Substitutions in a minibinder against a halobacterial LUD domain-containing protein

The target was a LUD domain-containing protein from Halobacteria.

Target sequence, possibly a single domain of the protein: MTTDSMKSTTEQFVDRLEEFGVSWTITRPDEAETAITSAATTPAVGVSPAIDGVSLPPTVDQALSPSTLDAAATGVTEATLGVADYGSLVIPTTRAGIEPVSLFADQHIAVLSERDIVPGMDDALAERGDAFRTDDWSGIIATGPSATADMGALVTGAHGPKTVHAIIVQS

Starting binder sequence: HFDLKRENLVYEYIDKDRGFYASIWKNKEGEYLLLIRIIRPNFRLAVPKKDLQELIDLKDKVYETFFG

The predicted pose of the binder on its target:
């Protein structure tokens, strides 16, 4: 049994993110505003992540409208899961605004808790299976900016983001 | 990058009654992209891999998760 010589789940996740061209930052909750400000190209729009101690900086406009979405260079959303073996982000889109924020701007910043990084896609599907089957759930599993862009083009006619940056919050 | 033209489509599975749409596309480098759309609930997935069978297996897992 070999359990202590392996990469951590977070290390595996960021290695896969890099493989698919997704940049990343690891930060603490009280430094997340600065991490978002440093990564975001303005104008930026966003939806506040449901992560304790994390707030969006004032430079991220939370008043979402067609005009602010059209003008935005950066969209900031949460991701509720990171899937380490795939380098995938699970973005819940049930709240209004998250889907266009994640797909329309050229840059997508996804904010997730390190504790929500799971080892594999099987773990992600098992954890969210019941929620996925409800009529009111909505979400995206996206891997890298190229795959996300291709998905956006097929489904919405939107380009999807050209770049993705993951902010991983250690609590 | 994936060019989503018909000549690059290598796999498609459609279950119209359940609103499940899956397609797999290839690029010149021999990589594959799985795209899934489920209408209800509103679910989308985009996953690249180098192994086509792995993506077909993933499609089956997603289908079973939602409809099994």
């Amino acid at each position: 049994m070999t359990t202590d010589s392996m990469k951590s789940t977070t290390e595996q996740f960021v290695d896969r993110l890099e493989e698919f061209g997704v940049s990343w930052t690891i930060t603490r909750p009280d430094e997340a505003e600065t991490a978002i400000t440093s990564a975001a190209t303005t104008p930026a729009v966003g939806v506040s992540p449901a992560i304790d101690g994390v707030s969006l900086p004032p430079t991220v406009d939370q008043a979402l409208s067609p005009s602010t979405l059209d003008a935005a260079a950066t969209g900031v959303t949460e991701a509720t899961l990171g899937v380490a073996d795939y380098g995938s982000l699970v973005i819940p889109t049930t709240r209004a605004g998250i889907e266009p924020v994640s797909l329309f701007a050229d840059q997508h910043i996804a904010v997730l808790s390190e504790r929500d990084i799971v080892p594999g896609m099987d773990d992600a599907l098992a954890e969210r299976g019941d929620a996925f089957r409800t009529d009111d759930w909505s979400g995206i599993i996206a891997t890298g900016p190229s795959a996300t862009a291709d998905m956006g083009a097929l489904v919405t006619g939107a380009h999807g983001p050209k770049t993705v940056h993951a902010i991983i919050v250690q609590s | 990058h994936f060019d989503l033209k018909r000549e690059n489509l290598v796999y498609e599975y459609i279950d119209k009654d359940r609103g499940f749409y899956a397609s797999i596309w290839k690029n010149k480098e021999g990589e594959y992209l799985l795209l899934i759309r489920i209408i209800r609930p509103n679910f989308r997935l985009a996953v690249p891999k180098k192994d086509l069978q792995e993506l077909i297996d993933l499609k089956d897992k997603v289908y079973e998760t939602f409809f099994g």

All structures and outcomes came from computational modelling of the interface, and none was confirmed by experiment.

The predicted affinity for V47I was improved over the starting design. Binder Val47, on the fourth strand, rested against target Tyr86, and isoleucine kept the same partner. Its extra carbon probably covered the aromatic ring more fully while preserving the beta branching that suits a strand. This variant became the template, the design on which further substitutions were made and against which they were judged.

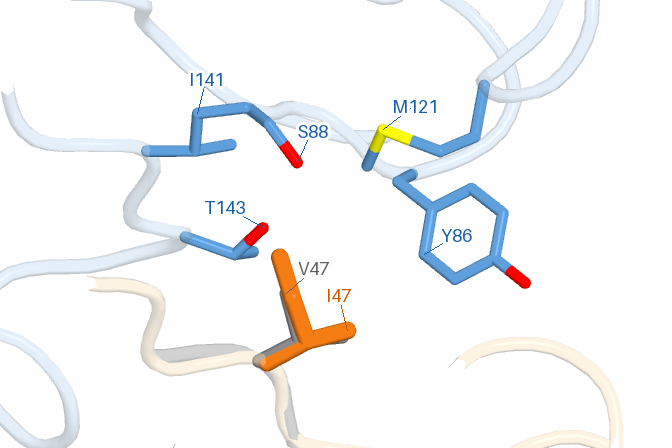
V47I near target Tyr86, Met121 and Ile141, with the old side chain in gray, the new one in orange and target residues in blue. Here and below, any dashes link polar atoms that lie close in one sampled model; the text goes by what most predictions agree on, which may be fewer bonds.

The D57N variant was assessed as inconsequential for predicted binding. Neither aspartate nor asparagine at this position in the binder's first helix made steady contact with the target, so the charge appeared to matter little. Binder Asn42 lost its packing against target Ser138 at no evident cost. The template was kept.

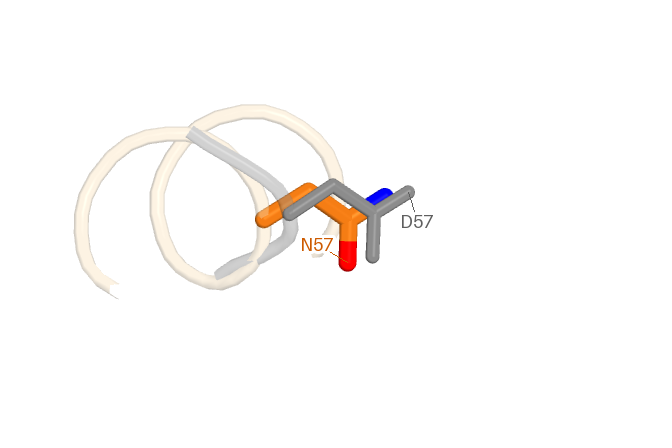
D57N, with no target residue near enough to be drawn.

For P48Y+T65A+F66E, the computed effect was strongly unfavorable for binding. In the template, binder Pro48 fitted against target Phe20, Thr143 and Ala147, binder Thr65 touched target Leu125 and made a backbone hydrogen bond to target Arg133, and binder Phe66 lay against target Phe132. The variant could not be placed reliably on the target and was discarded. Crowding by tyrosine or a charge beside an aromatic partner might have been responsible, but the effects were not separated.

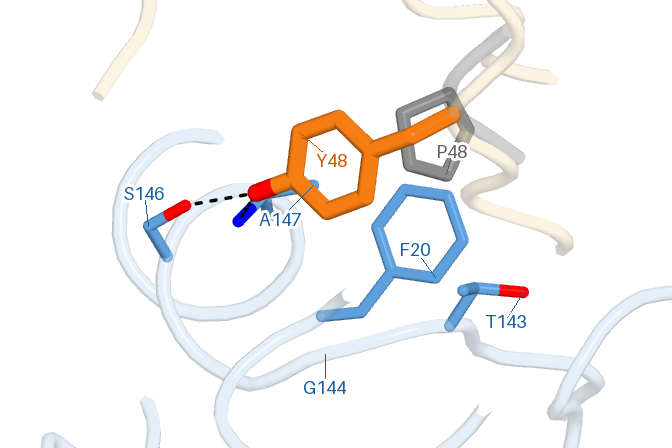
P48Y beside target Phe20, Thr143 and Ala147.

The verdict on L45A+V62N+F66N was greatly reduced predicted binding. Binder Leu45, on the fourth strand, had contacted target Ile141, while the helix residues Val62 and Phe66 had grazed target Leu125 and packed against target Phe132, respectively. Shortening one side chain and making the others polar presumably stripped this hydrophobic face of the binder. No dependable bound arrangement emerged, and the template was retained.

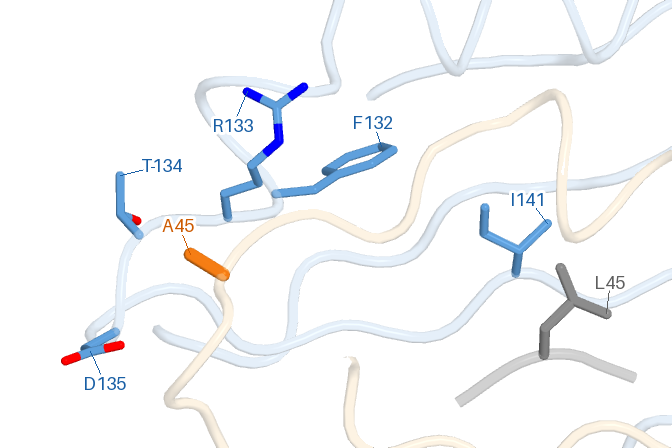
L45A overlaid on the template's pose, near target Phe132 and Ile141.

Modelled affinity for F66D was severely compromised. This substitution alone, which replaced the binder ring lying against target Phe132 with a short carboxylate, left the complex without a credible geometry. Aspartate offers little nonpolar surface and is costly to remove from water, which likely explained the loss. The result suggested that the polar replacements of Phe66 had also contributed in both preceding variants.

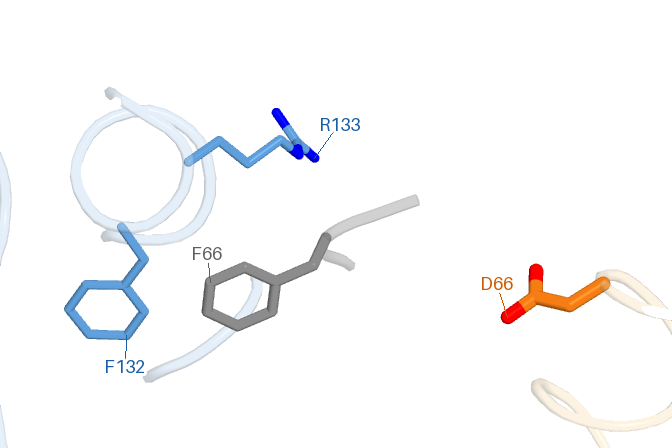
F66D overlaid on the template's pose, beside target Phe132 and Arg133.

The N42M+I47V+V62F variant was judged detrimental to predicted binding. On the binder's fourth strand, Met42 still touched target Ser138 but lacked the hydrogen bond that asparagine had made to it, and Val47 reversed the earlier favorable substitution. Binder Phe62 reached target Met121, Leu125 and Ile141, where valine had only brushed Leu125. The added packing did not rescue the combination, although its own value remained unknown.

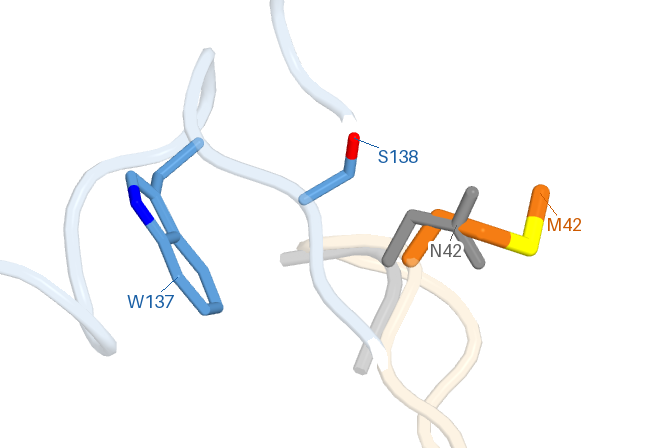
N42M next to target Trp137 and Ser138.

For L4V+L33M+L45N, the predicted effect on binding was highly unfavorable. Binder Leu4, in a loop, had scarcely reached target Asp150, and binder Leu33, on the third strand, had lain against target Ala147 and Asp150. Both received conservative replacements. The likelier cause was the polar asparagine in place of binder Leu45, which had covered target Ile141, but the variant had no trustworthy placement in which to check this.

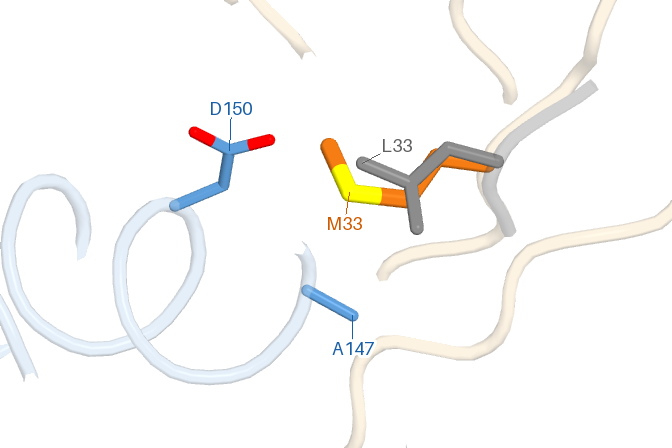
L33M beside target Ala147 and Asp150.

The verdict on R37V+F43M+E54Q was essentially unchanged binding in the model. Binder position 37, on the third strand, remained at the fringe of target Val155. Binder Met43, on the fourth, kept phenylalanine's contact with target Trp137 but not that with Ile141, and Gln54 in the binder helix gave up glutamate's hydrogen bond to target Tyr86. A flexible hydrophobic residue thus seemed adequate at position 43 in this combination. The template stayed as it was.

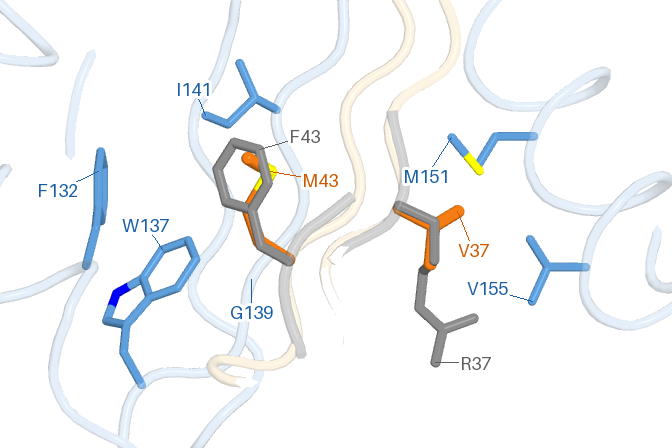
F43M and R37V among target Phe132, Trp137, Ile141 and Val155.

Predicted affinity for N42M+F43Y+E54I was heavily compromised. Binder Met42 again forfeited the hydrogen bond to target Ser138, and binder Ile54 could not form the one to target Tyr86, although that bond had just appeared dispensable. Binder Tyr43 kept target Trp137 and Ile141 as partners and added Phe132. Its hydroxyl may have been poorly accommodated in this nonpolar patch, but the contacts did not account for so large a decline.

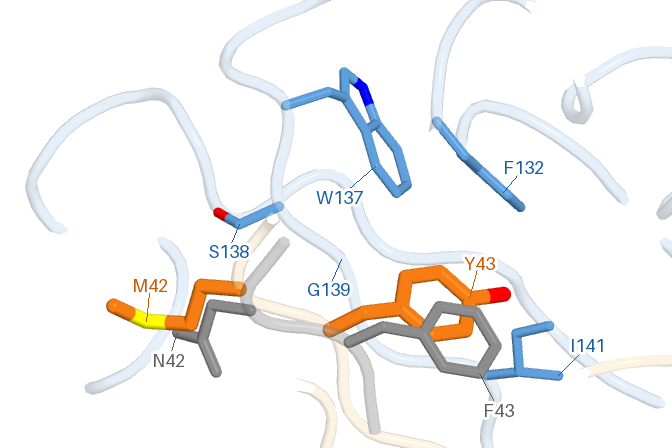
F43Y and N42M with target Phe132, Trp137, Ser138 and Ile141.

The W25Y variant was rated inconsequential for computed binding and was not adopted. Neither aromatic residue at this site on the binder's second strand engaged the target steadily. Binder Arg44 ceased to pack against target Ile140, as it had in R37V+F43M+E54Q, suggesting that this particular contact was of little importance.

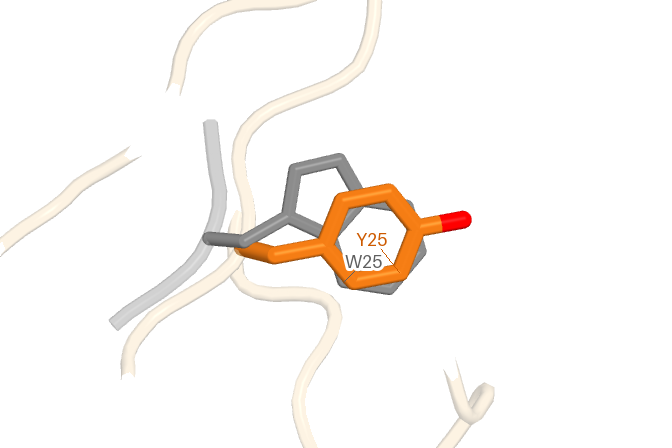
W25Y, with no target residue within drawing distance.

For F2L+F43Y+R44P, the modelled effect was very unfavorable for binding. Binder Arg44 had paired its backbone with target Gly139 and Ile141, formed a salt bridge with target Glu99, and lain along target Ile140, Met151 and Val155. Proline has neither an amide hydrogen nor a charge, and would be expected to break both the strand pairing and the salt bridge. The binder's position became uncertain, however, and Tyr43 or the replacement of Phe2, whose backbone had bonded to target Asp150, could also have contributed.

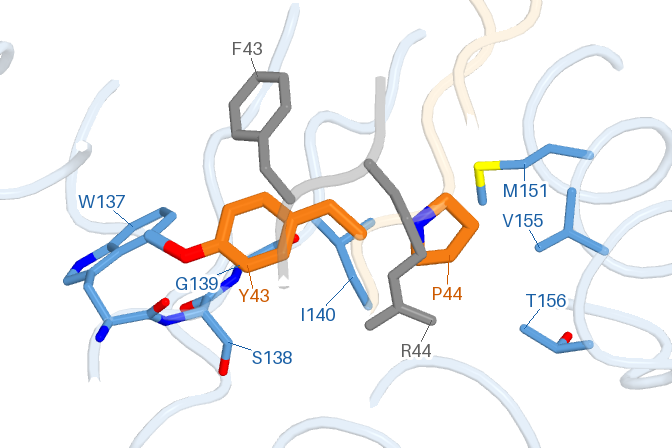
R44P and F43Y near target Trp137, Gly139, Ile140 and Met151.

The verdict on F2K+P48V+E54D was about the same predicted binding, and the template was kept. Binder Lys2 lost the backbone hydrogen bond to target Asp150, and the shorter binder Asp54 no longer reached target Tyr86. Binder Val48 retained target Phe20 while releasing Thr143 and Ala147. These contacts were either minor or offset by new ones, between binder Phe43 and target Phe132 and between binder Arg44 and the backbone of target Gly139.

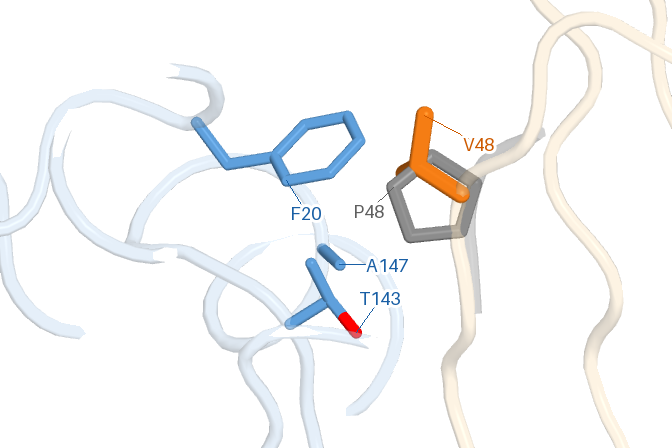
P48V beside target Phe20, Thr143 and Ala147.

Computed affinity for F43T+A46S+F66M was sharply compromised. The small binder Thr43 only skimmed target Trp137 and Gly139, where phenylalanine had packed against Trp137 and Ile141. Binder Ser46 preserved the strand pairing and added a hydrogen bond to the backbone of target Ala147, but placed a hydroxyl beside nonpolar target Met151. Binder Met66 still met target Phe132. Lost bulk at position 43 was a plausible cause, though it was not tested alone.

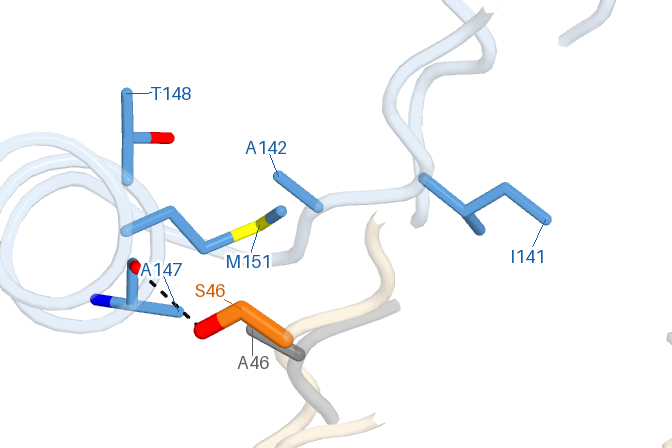
A46S among target Ile141, Ala147 and Met151.

The Y13F+S23H+K49S variant was assessed as beneficial for predicted binding and became the template. Binder positions 13 and 23, on the first and second strands, had no steady target contact before or after. Binder Lys49, on the fourth strand, had touched target Tyr86 but lay close to the like charge of target Arg16, whereas serine engaged neither. Relief of that repulsion was a reasonable explanation, although indirect effects of the other substitutions could not be excluded. Binder Glu54 exchanged its hydrogen bond to target Tyr86 for packing, and binder Phe43 and Arg44 gained the same contacts as in the neutral F2K+P48V+E54D variant.

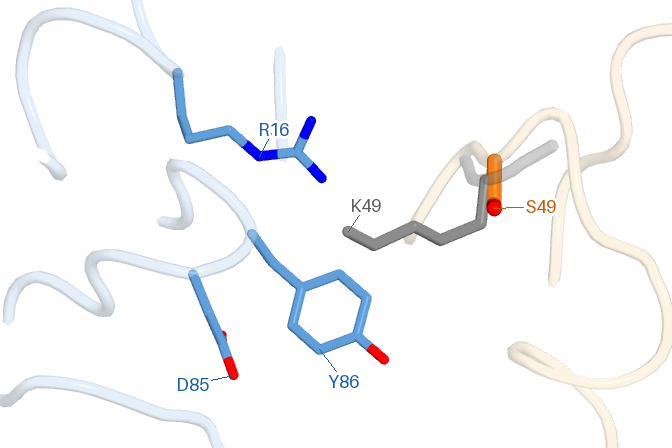
K49S near target Arg16, Asp85 and Tyr86.

For L4H+I36P+F43L, the expected effect on binding was unfavorable relative to the new template. Binder Leu43 held target Trp137 and Ile141 but lost Phe132. Binder Pro36 gave up a marginal contact with target Met151 and may have distorted the third strand. Binder Arg44 also lost its salt bridge to target Glu99 and its side-chain hydrogen bonds to target Thr93 and Gly139. New packing of binder His4 against target Asp150 and Leu154 did not compensate.

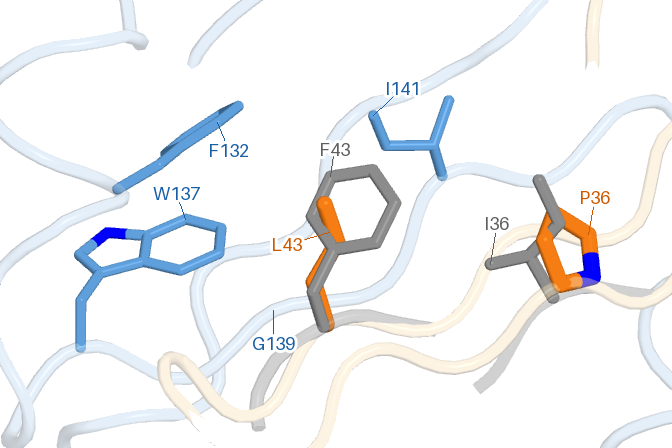
F43L and I36P with target Phe132, Trp137 and Ile141.

The verdict on N42Q was reduced predicted binding. Binder Asn42 had hydrogen bonded to target Ser138 and paired its backbone with target Trp137 and Gly139. Glutamine still touched Ser138 but, of those bonds, kept only the one to Gly139, and neighboring binder Pro41 lost contact with target Trp137. Since the amide was merely extended by a methylene group, the site appeared to depend on side-chain length as well as polarity.

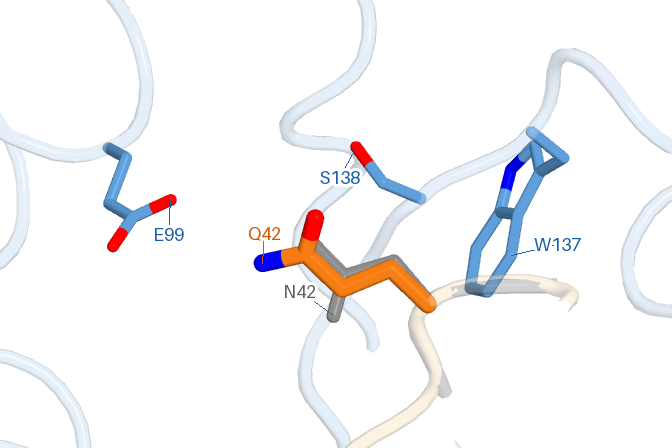
N42Q near target Glu99, Trp137 and Ser138.

Modelled affinity for L35F+R44Q+I47L was greatly compromised. Binder Gln44 maintained the backbone pairing but replaced the salt bridge to target Glu99 with a hydrogen bond, and lost arginine's contacts with target Thr93, Ile140 and Met151. Binder Leu47 remained on target Tyr86, although binder Leu58 no longer met that ring. On the third strand, binder Phe35 packed more fully against target Met151, Leu154 and Val155. Loss of the arginine probably outweighed this gain, but no variant isolated it.

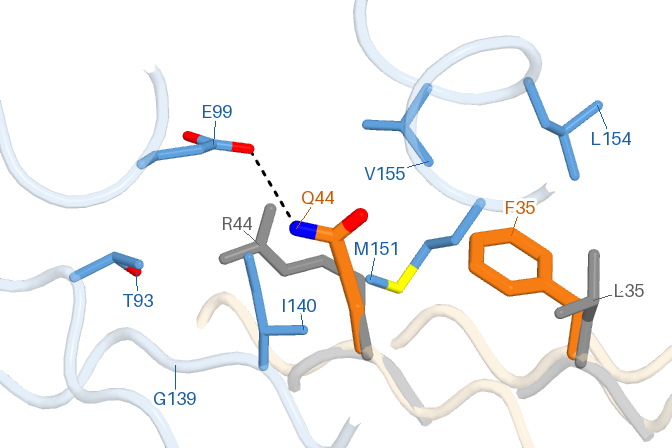
R44Q and L35F among target Thr93, Glu99, Met151 and Leu154.

The best design overall was therefore the template carrying Y13F+S23H+V47I+K49S. It was predicted to bind far better than the starting design, and its interface was modelled with confidence.

Final binder sequence: HFDLKRENLVYEFIDKDRGFYAHIWKNKEGEYLLLIRIIRPNFRLAIPSKDLQELIDLKDKVYETFFG

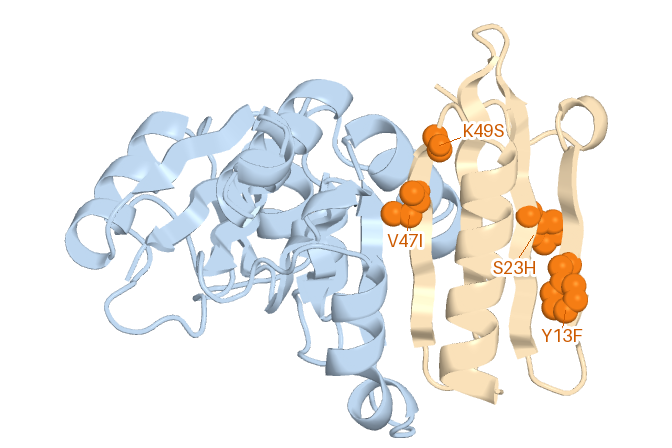
The whole final complex, with the target in pale blue, the binder in pale orange and the side chains that differ from the start as orange spheres.

Taken together, the predictions favored a binder whose fourth strand paired, through the backbones of residues 42, 44 and 46, with the target segment from Trp137 to Thr143. Along that binder strand, they favored asparagine at 42 for target Ser138, phenylalanine at 43 for target Phe132, Trp137 and Ile141 (methionine was tolerated in one combination), and arginine at 44 for target Glu99 and Thr93. The best design also kept binder Leu45 against target Ile141 and the small binder Ala46 against target Ala147 and Met151, while isoleucine was preferred to valine at 47, facing target Tyr86. From the binder helix, Phe66 supplied a hydrophobic partner for target Phe132.

The predictions disfavored polar or charged residues at binder position 66, longer side chains at 42, and combinations that put small or polar residues at 43 or 45, removed Arg44, or introduced proline at 36 or 44. Avoiding a positive charge at binder position 49, near target Arg16, also appeared helpful. The evidence was most direct at binder positions 42, 47 and 66, where single substitutions changed the outcome. Extra packing elsewhere did not rescue variants that had lost the side-chain bonds of the pairing strand.